The target was large ribosomal subunit protein bL25 from a Pseudomonadota bacterium.

Target sequence: MLKFDIDANVRTTHGKGAARTLRRDGQTPAVLYGSGGDAVSLELNTRVFTKTLHQIKRRNAVISLAVADGKKKKVTHHVMIKEIQVDPVKDTPVHADFCAVDLETPIVLAVPLRFSGKAKGVELGGFMNISMHKVNLKGLIMDIPDFIELDVSQMNIGDHLICKSLTIPGNVEILEDPERTFVSIVDASKSSAEGAEGADAAGTTAQGGSEQAAGEEEKGAE

Starting binder sequence: GLSEEEAENLFYNIIMNIGIYVPEDVYEELYDLYERYGRMSSRRALRRRDREFYRLYREYIREFPPQLRRMMRRYRRYRRRRRR

Folding the sequences together gives this model.
């Protein structure tokens, strides 16, 4: 589990004008929920927070918020990011929601799957179809892995893997249907037929779109 | 139409399949890029992500099977609908 430290200050000013002033001064307004009482309004350094977000990427991370409230002693809260609102022009955070976590209480997190190797079935003309890219695990937050890696090199056309086959740390419980498929190798001709139903005839957007913008979205999917 | 969860699974499926047809170092860069753009994904950021993805895999597009290309078109259509 990734861990980061961020300083925060309790915020006493509220409203639309106050929020704009904070952002102008390089601060991001935020809220902390679940710290044992009412939600706490915070402000964070935008530059530091943005750097931290780039280091977290898509992974789950615990943030130790050192919260200062005026002259009072700083209090550290262990939190996770619940939601971030981003300015569509500046690509900077405009608001963040944090949820307090207890390191001693089991929680449920979605953990990404990462596949490695080149399936034998794909070398023979099959196609790898991934049905689930994350699985729900329950356990103490620090015991939950960042990801689960799976070697698919031995899979043939017609093979599939189910959640029961996942290797899970002993301190963690999987909360998925054990019989649910997360990856399979399918016959390419059958996969082609299903793909054709996707109304690809509307590909006129590639012709008339602001060209690379439409293509850029397509390549991003790739 | 795709749900948001279905679109996320489709996008991940596309990235993993591209990884089969590109050199390992290119795949690692694609995966790092995929991880970076998850939490701060404004419309402008997603357009930038899409350009960076294309820059990484464009030399290998001829190696992509028709099934992968169809998945990519399906995701593009989803993305276009969300711009409305």

All structures and changes in binding described here were computational predictions, and none was checked by experiment.

## Variant 1: D50E/R70E

Binder D50, in helix 3, grazed target E217, while binder R70, in helix 4, brushed target S192, A196 and D200. Computed binding was essentially unchanged, so the starting design stayed. Neither glutamate held a lasting contact, and the original contacts were probably too marginal to matter.

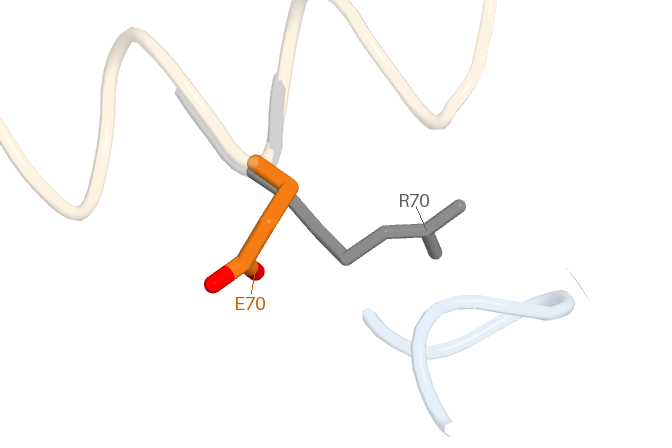
R70E, with no target residue near enough to draw and the old binder overlaid on the new pose; close-ups show old side chains in gray, new ones in orange and target residues in blue. Only one of the repeated predictions is pictured each time, with dashes for its possible hydrogen bonds; the text follows the consensus of the predictions, so the two can differ.

## Variant 2: R44L/Y54R

Both replacements were in binder helix 3, where R44 hydrogen-bonded to the backbone of target V89 and Y54 skimmed target Q212. The variant was predicted to bind better and became the best design so far. L44 made a backbone-to-backbone hydrogen bond with target P88, and R54 had no stable partner. The binder also shifted, its E8 gaining a salt bridge to target R58 and its Y12 moving its hydrogen bond from the backbone of target L113 to that of F115. The benefit may have come from this repositioning, and neither replacement could be credited alone.

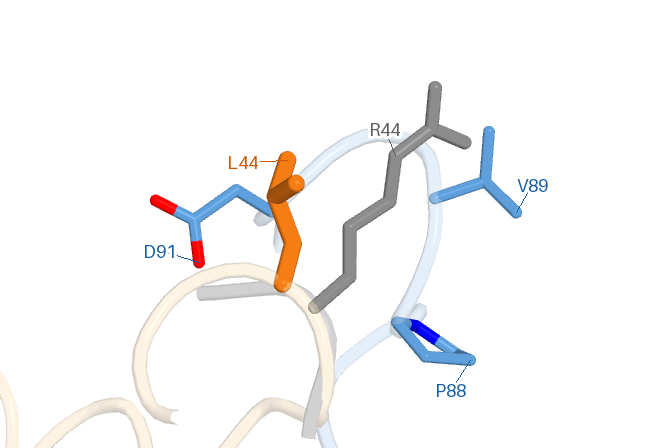
R44L beside target P88, V89 and D91.

## Variant 3: M40V/M71V

Binder M40, in a loop, lay against target L53, V86 and T92, and binder M71, in helix 4, against target F127. The pair was predicted to be neutral and was not kept. V71 still reached F127, but the short V40 only grazed target I84 and V86. A new salt bridge from binder E35 to target K57 may have offset the lost packing.

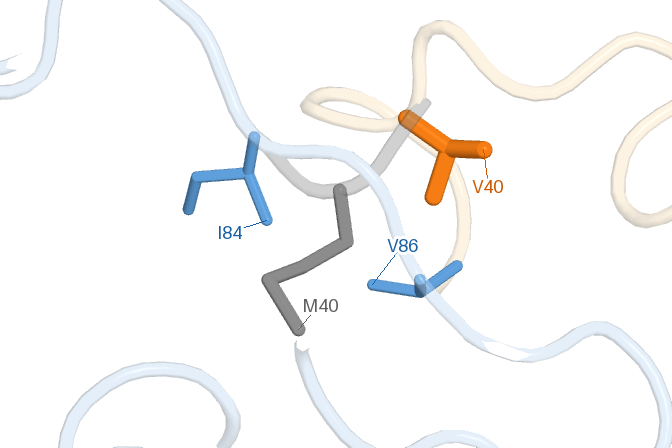
M40V near target I84 and V86, with the old binder overlaid on the new pose.

## Variant 4: Y12I/M16D

In binder helix 1, Y12 rested against target F115, I130 and H133 and hydrogen-bonded to the F115 backbone, while M16 touched target I130. This variant was expected to be a far weaker binder and was discarded. No reliable binding arrangement emerged. Isoleucine lacks tyrosine's ring and hydroxyl, and aspartate brings charge to a nonpolar patch, so either could have been responsible.

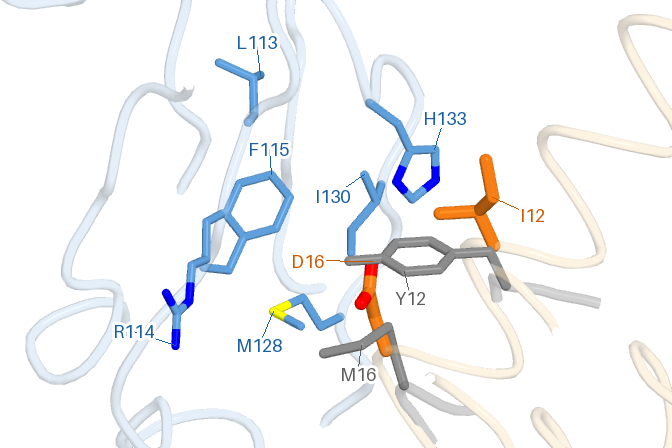
Y12I/M16D with target F115, M128, I130 and H133.

## Variant 5: I61E/Q67R

Binder I61, in helix 3, had no regular target contact, and binder Q67, in helix 4, leaned on target F127. Computed binding held level, and the pair was left behind. E61 remained unengaged, while R67 kept the F127 contact and hydrogen-bonded to target S191. Arginine's long nonpolar stem could presumably pack much as glutamine's had.

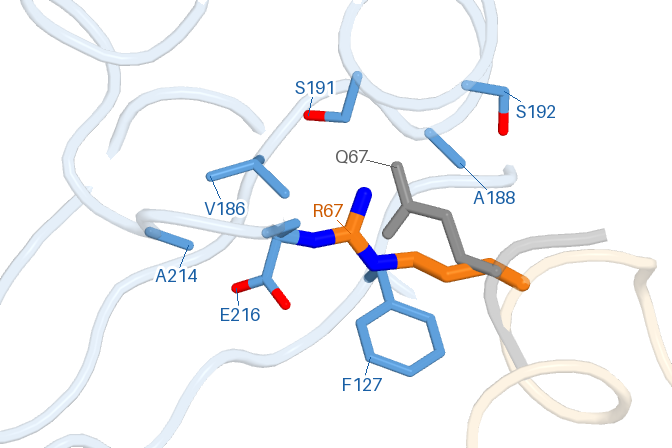
Q67R near target F127, A188 and S191.

## Variant 6: R76N/R77L

Neither of these arginines in binder helix 4 touched the target consistently. The replacements were predicted to be tolerated, without a gain, and were not retained. N76 and L77 found no partners either, suggesting that this stretch contributed little.

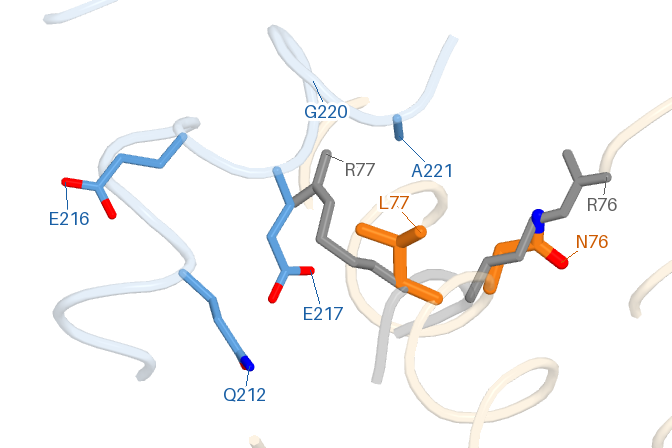
R76N/R77L near target Q212, E216 and E217.

## Variant 7: I20F/S41T

Binder I20, in helix 1, contacted target K118, V122 and E123, and binder S41, in a loop, just reached target V86. The variant was expected to bind about equally well, so the best design so far stood. F20 touched target K118, V122 and M128, and T41 hydrogen-bonded to target E83. The site apparently had room for a ring, although losses elsewhere may have masked any benefit.

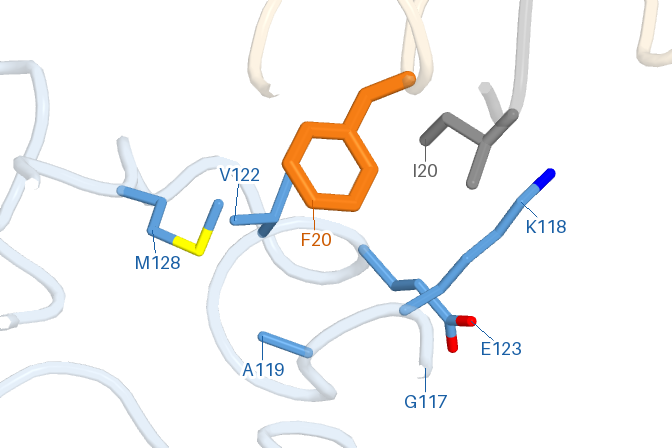
I20F among target K118, V122, E123 and M128.

## Variant 8: R43K/R77K

Binder R43, in helix 3, lay against target P88, while binder R77 had no lasting contact. Computed binding hardly moved, and the lysines were not kept. K43 still met P88 and K77 stayed free, as might be expected when both charge and a long flexible chain are preserved.

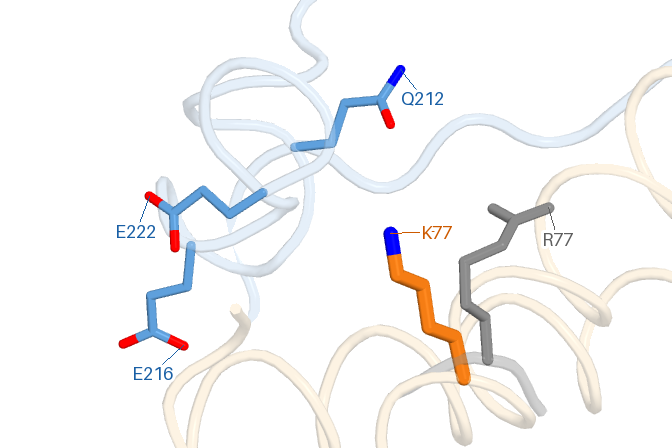
R77K near target Q212, E216 and E222.

## Variant 9: Y12D/Y31W

Binder Y12 bridged target F115, I130 and H133, whereas binder Y31, in helix 2, only brushed target R114. The combination was predicted to be severely damaging and was dropped. W31 settled against R114, but D12 retained only H133, through packing and a hydrogen bond. A short, charged side chain probably could not cover the nonpolar surface of F115 and I130.

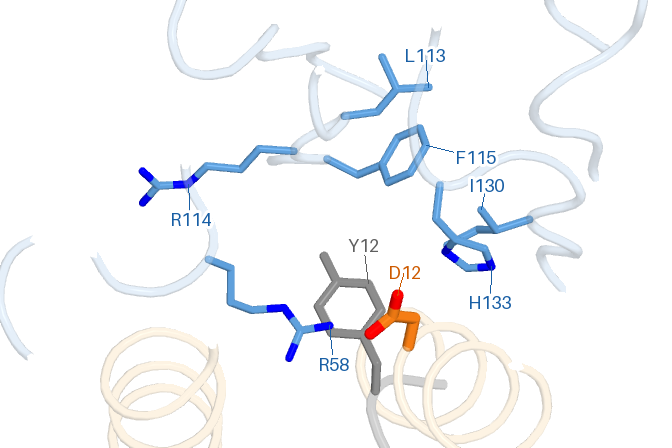
Y12D with target F115, I130 and H133.

## Variant 10: R39E/Q67M

Binder R39, in a loop, lay along target I56 and K57 and hydrogen-bonded to the backbone of target K57 and R59. Binder Q67 touched target F127. Computed binding went down, and the variant was set aside. M67 preserved the F127 contact, but E39 disengaged, making it the likelier cause. Despite the basic target residues nearby, glutamate could neither donate arginine's hydrogen bonds nor offer much nonpolar surface.

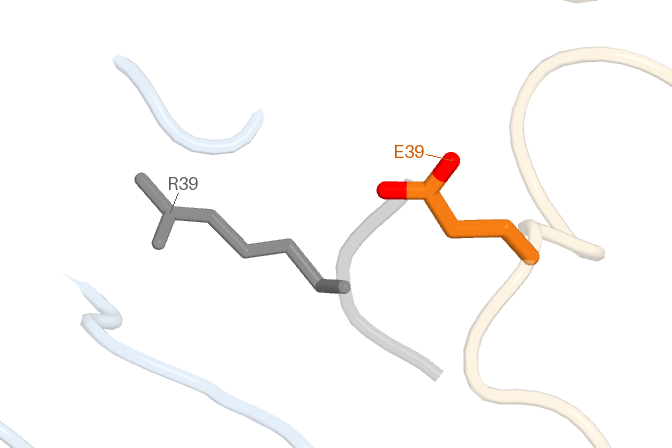
R39E, with the old binder overlaid on the new pose and no target residue close enough to draw.

## Variant 11: Y34W/R76T

Binder Y34, in helix 2, packed against target R58 and hydrogen-bonded to it through both backbone and side chain. Binder R76 had no stable partner. No real change in binding was predicted, and neither replacement was carried forward. W34 kept the packing and backbone bond and reached target H133, perhaps compensating for the missing hydroxyl. T76 remained unengaged.

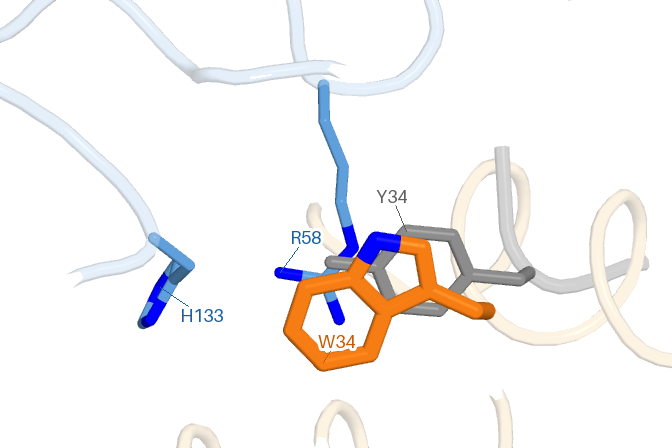
Y34W beside target R58 and H133.

## Variant 12: I20V/E35V

Binder I20 touched target K118, V122 and E123, and binder E35, in helix 2, ran alongside target K57 and R58. The variant was predicted to bind worse and was not kept. V20 lost K118, and V35 left both basic residues, merely grazing target R114. Shorter reach at either site, or loss of the complementary negative charge, could have explained the decline.

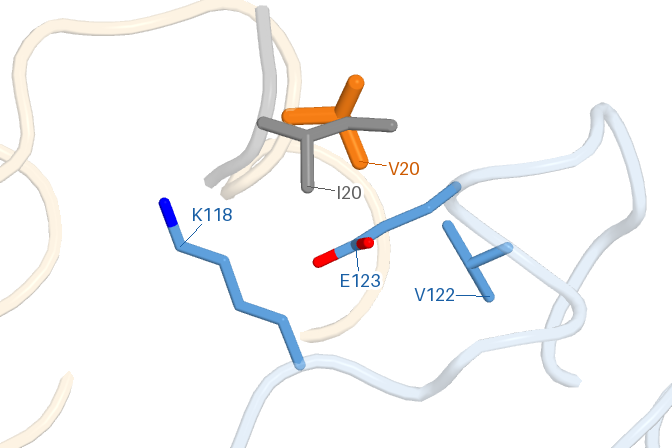
I20V near target K118, V122 and E123.

## Variant 13: Y21W/R73Y

Binder Y21, in helix 1, skimmed target V122, and binder R73, in helix 4, formed a salt bridge with target E216. The pair was computed to be neutral, leaving the best design so far in place. Neither new ring held a contact, so that salt bridge seemed dispensable.

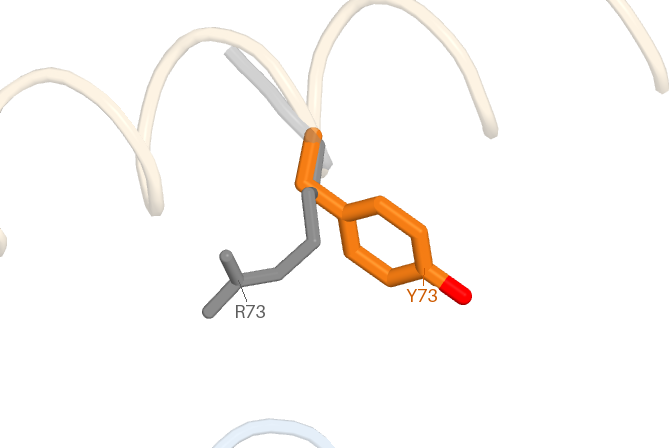
R73Y, with the old binder overlaid on the new pose and no target residue within drawing range.

## Variant 14: Y12R/R76M

Binder Y12 had its ring against target F115, I130 and H133, while binder R76 lacked a regular partner. Computed binding fell sharply, and the variant was abandoned. The complex could not be modelled with confidence. Since position 76 had accepted other replacements, the loss of tyrosine was the probable cause: a nonpolar, an acidic and a basic substitute had now each accompanied a large predicted drop.

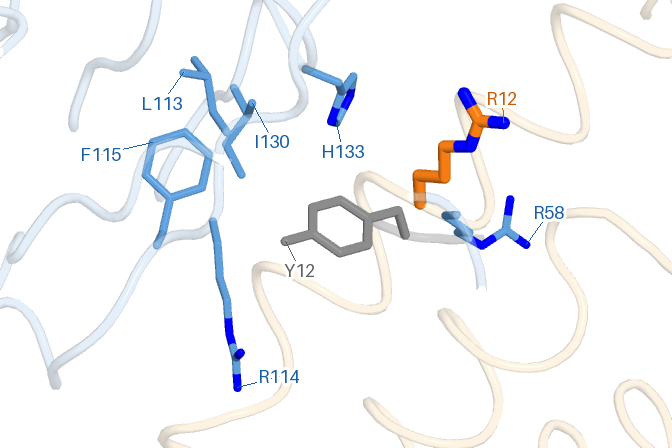
Y12R with target R58, F115, I130 and H133.

## Variant 15: N17W/S42W

Binder N17, in helix 1, touched target F127 and M128 and hydrogen-bonded to the M128 backbone. Binder S42, in helix 3, touched target P88 and hydrogen-bonded to target D91. The replacements were computed to be strongly unfavorable and were discarded. No dependable pose was found. Two bulky rings in place of small polar groups may have disturbed the fit, but their effects could not be separated.

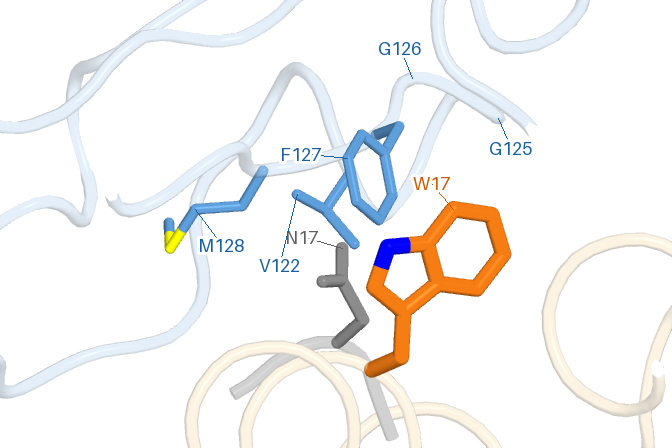
N17W near target V122, F127 and M128.

## Variant 16: N9L/R39Y

Binder N9, in helix 1, contacted only target H133. Binder R39 touched target I56 and K57 and bonded to the backbone of target K57 and R59. The variant was expected to be a stronger binder and became the best design so far. L9 spread across target I130, S131, M132 and H133, while Y39 packed against target I56 and I81. Binder E5 also gained a hydrogen bond to target H133 and a salt bridge to target K134.

Both replacements plausibly buried more nonpolar surface, though neither was tested alone. Unlike the earlier glutamate, tyrosine at position 39 offered packing in exchange for arginine's hydrogen bonds.

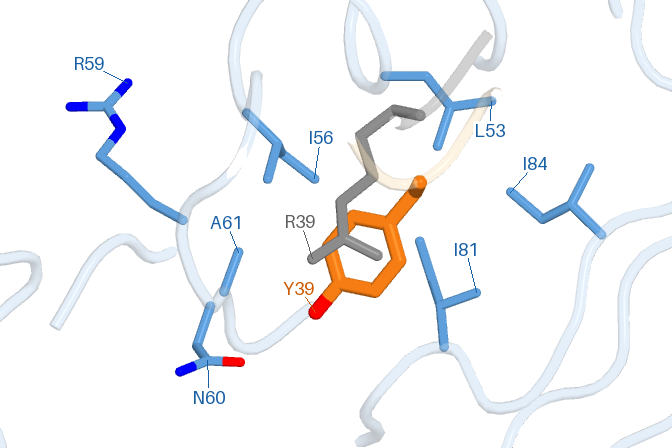
R39Y among target L53, I56, I81 and I84.

## Variant 17: I15V/R43Y

Binder I15, in helix 1, made no persistent target contact. Binder R43 touched target P88 and hydrogen-bonded through its backbone to target D91. The pair was predicted to be advantageous and was added to the best design so far. V15 stayed off the target, and Y43 rested against P88. Aromatic rings often stack well on proline, but the binder lost its hydrogen bonds to D91, and the contacts alone did not explain the gain.

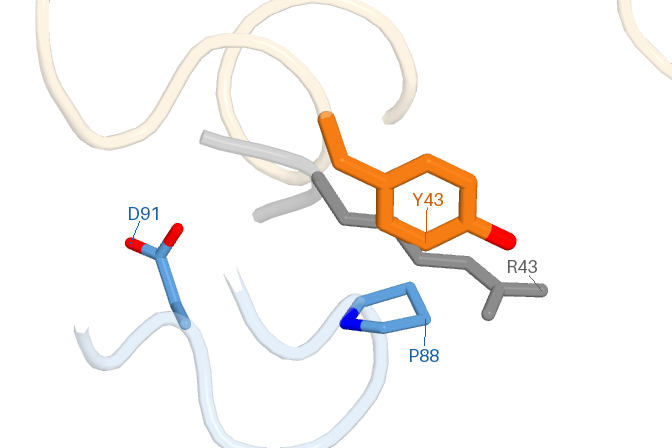
R43Y beside target P88 and D91.

## Variant 18: N17W/R74L

Binder N17 still touched target F127 and M128 and bonded to the M128 backbone, while binder R74, in helix 4, was unengaged. Computed binding declined, so the pair was not kept. W17 retained these contacts and added target V122, and L74 found no partner. However, the binder shifted, losing the bond from its E5 to target H133 and the salt bridge from its E24 to target K118. Both variants containing W17 were predicted to bind worse, suggesting that its bulk unsettled neighboring contacts.

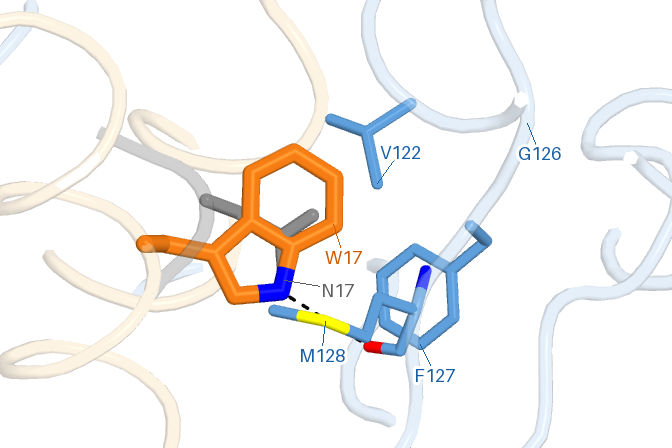
N17W with target V122, G126, F127 and M128.

## The final design

The best design overall was variant 17, carrying N9L/I15V/R39Y/R43Y/R44L/Y54R. It was predicted to bind far better than the starting design, with a confidently modelled interface.

Final binder sequence: GLSEEEAELLFYNIVMNIGIYVPEDVYEELYDLYERYGYMSSYLALRRRDREFRRLYREYIREFPPQLRRMMRRYRRYRRRRRR

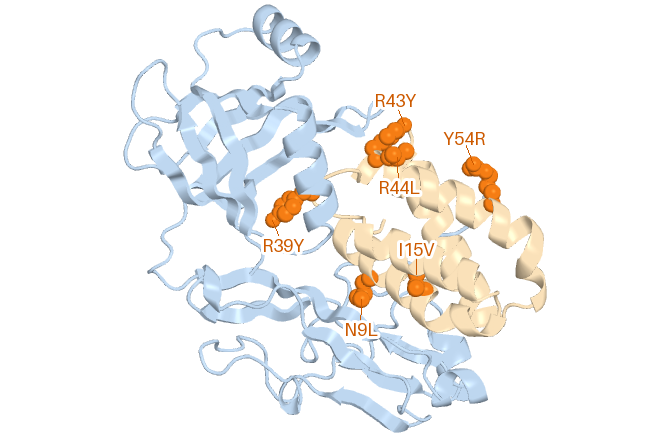
The final complex, with the target in pale blue, the binder in pale orange and side chains that differ from the start as orange spheres.

## What the predictions favored

The predictions favored a binder whose helix 1 covered target F115, M128, I130 and H133. Binder Y12 appeared central, supplying both a ring and a hydrogen bond to the target backbone. Around it, the favored side chains were nonpolar at binder L9 and M16, small and polar at N13 and N17, and nonpolar and at least isoleucine-sized at position 20.

At a second patch, binder Y39 and M40 covered target L53, I56, I81, I84 and V86, although valine was tolerated at position 40. Binder Y43 rested on target P88, and an aromatic residue at binder position 34 suited target R58. Acidic binder residues E5, E8 and E24 paired with target K134, R58 and K118. Binder positions 67 and 71 met target F127 and allowed some variation, while the later part of helix 4 seemed to matter little.

The predictions argued against replacing binder Y12, placing tryptophan at 17 or glutamate at 39, and shortening positions 20 and 35 together. Because every variant carried two replacements, these preferences for individual positions remained inferences.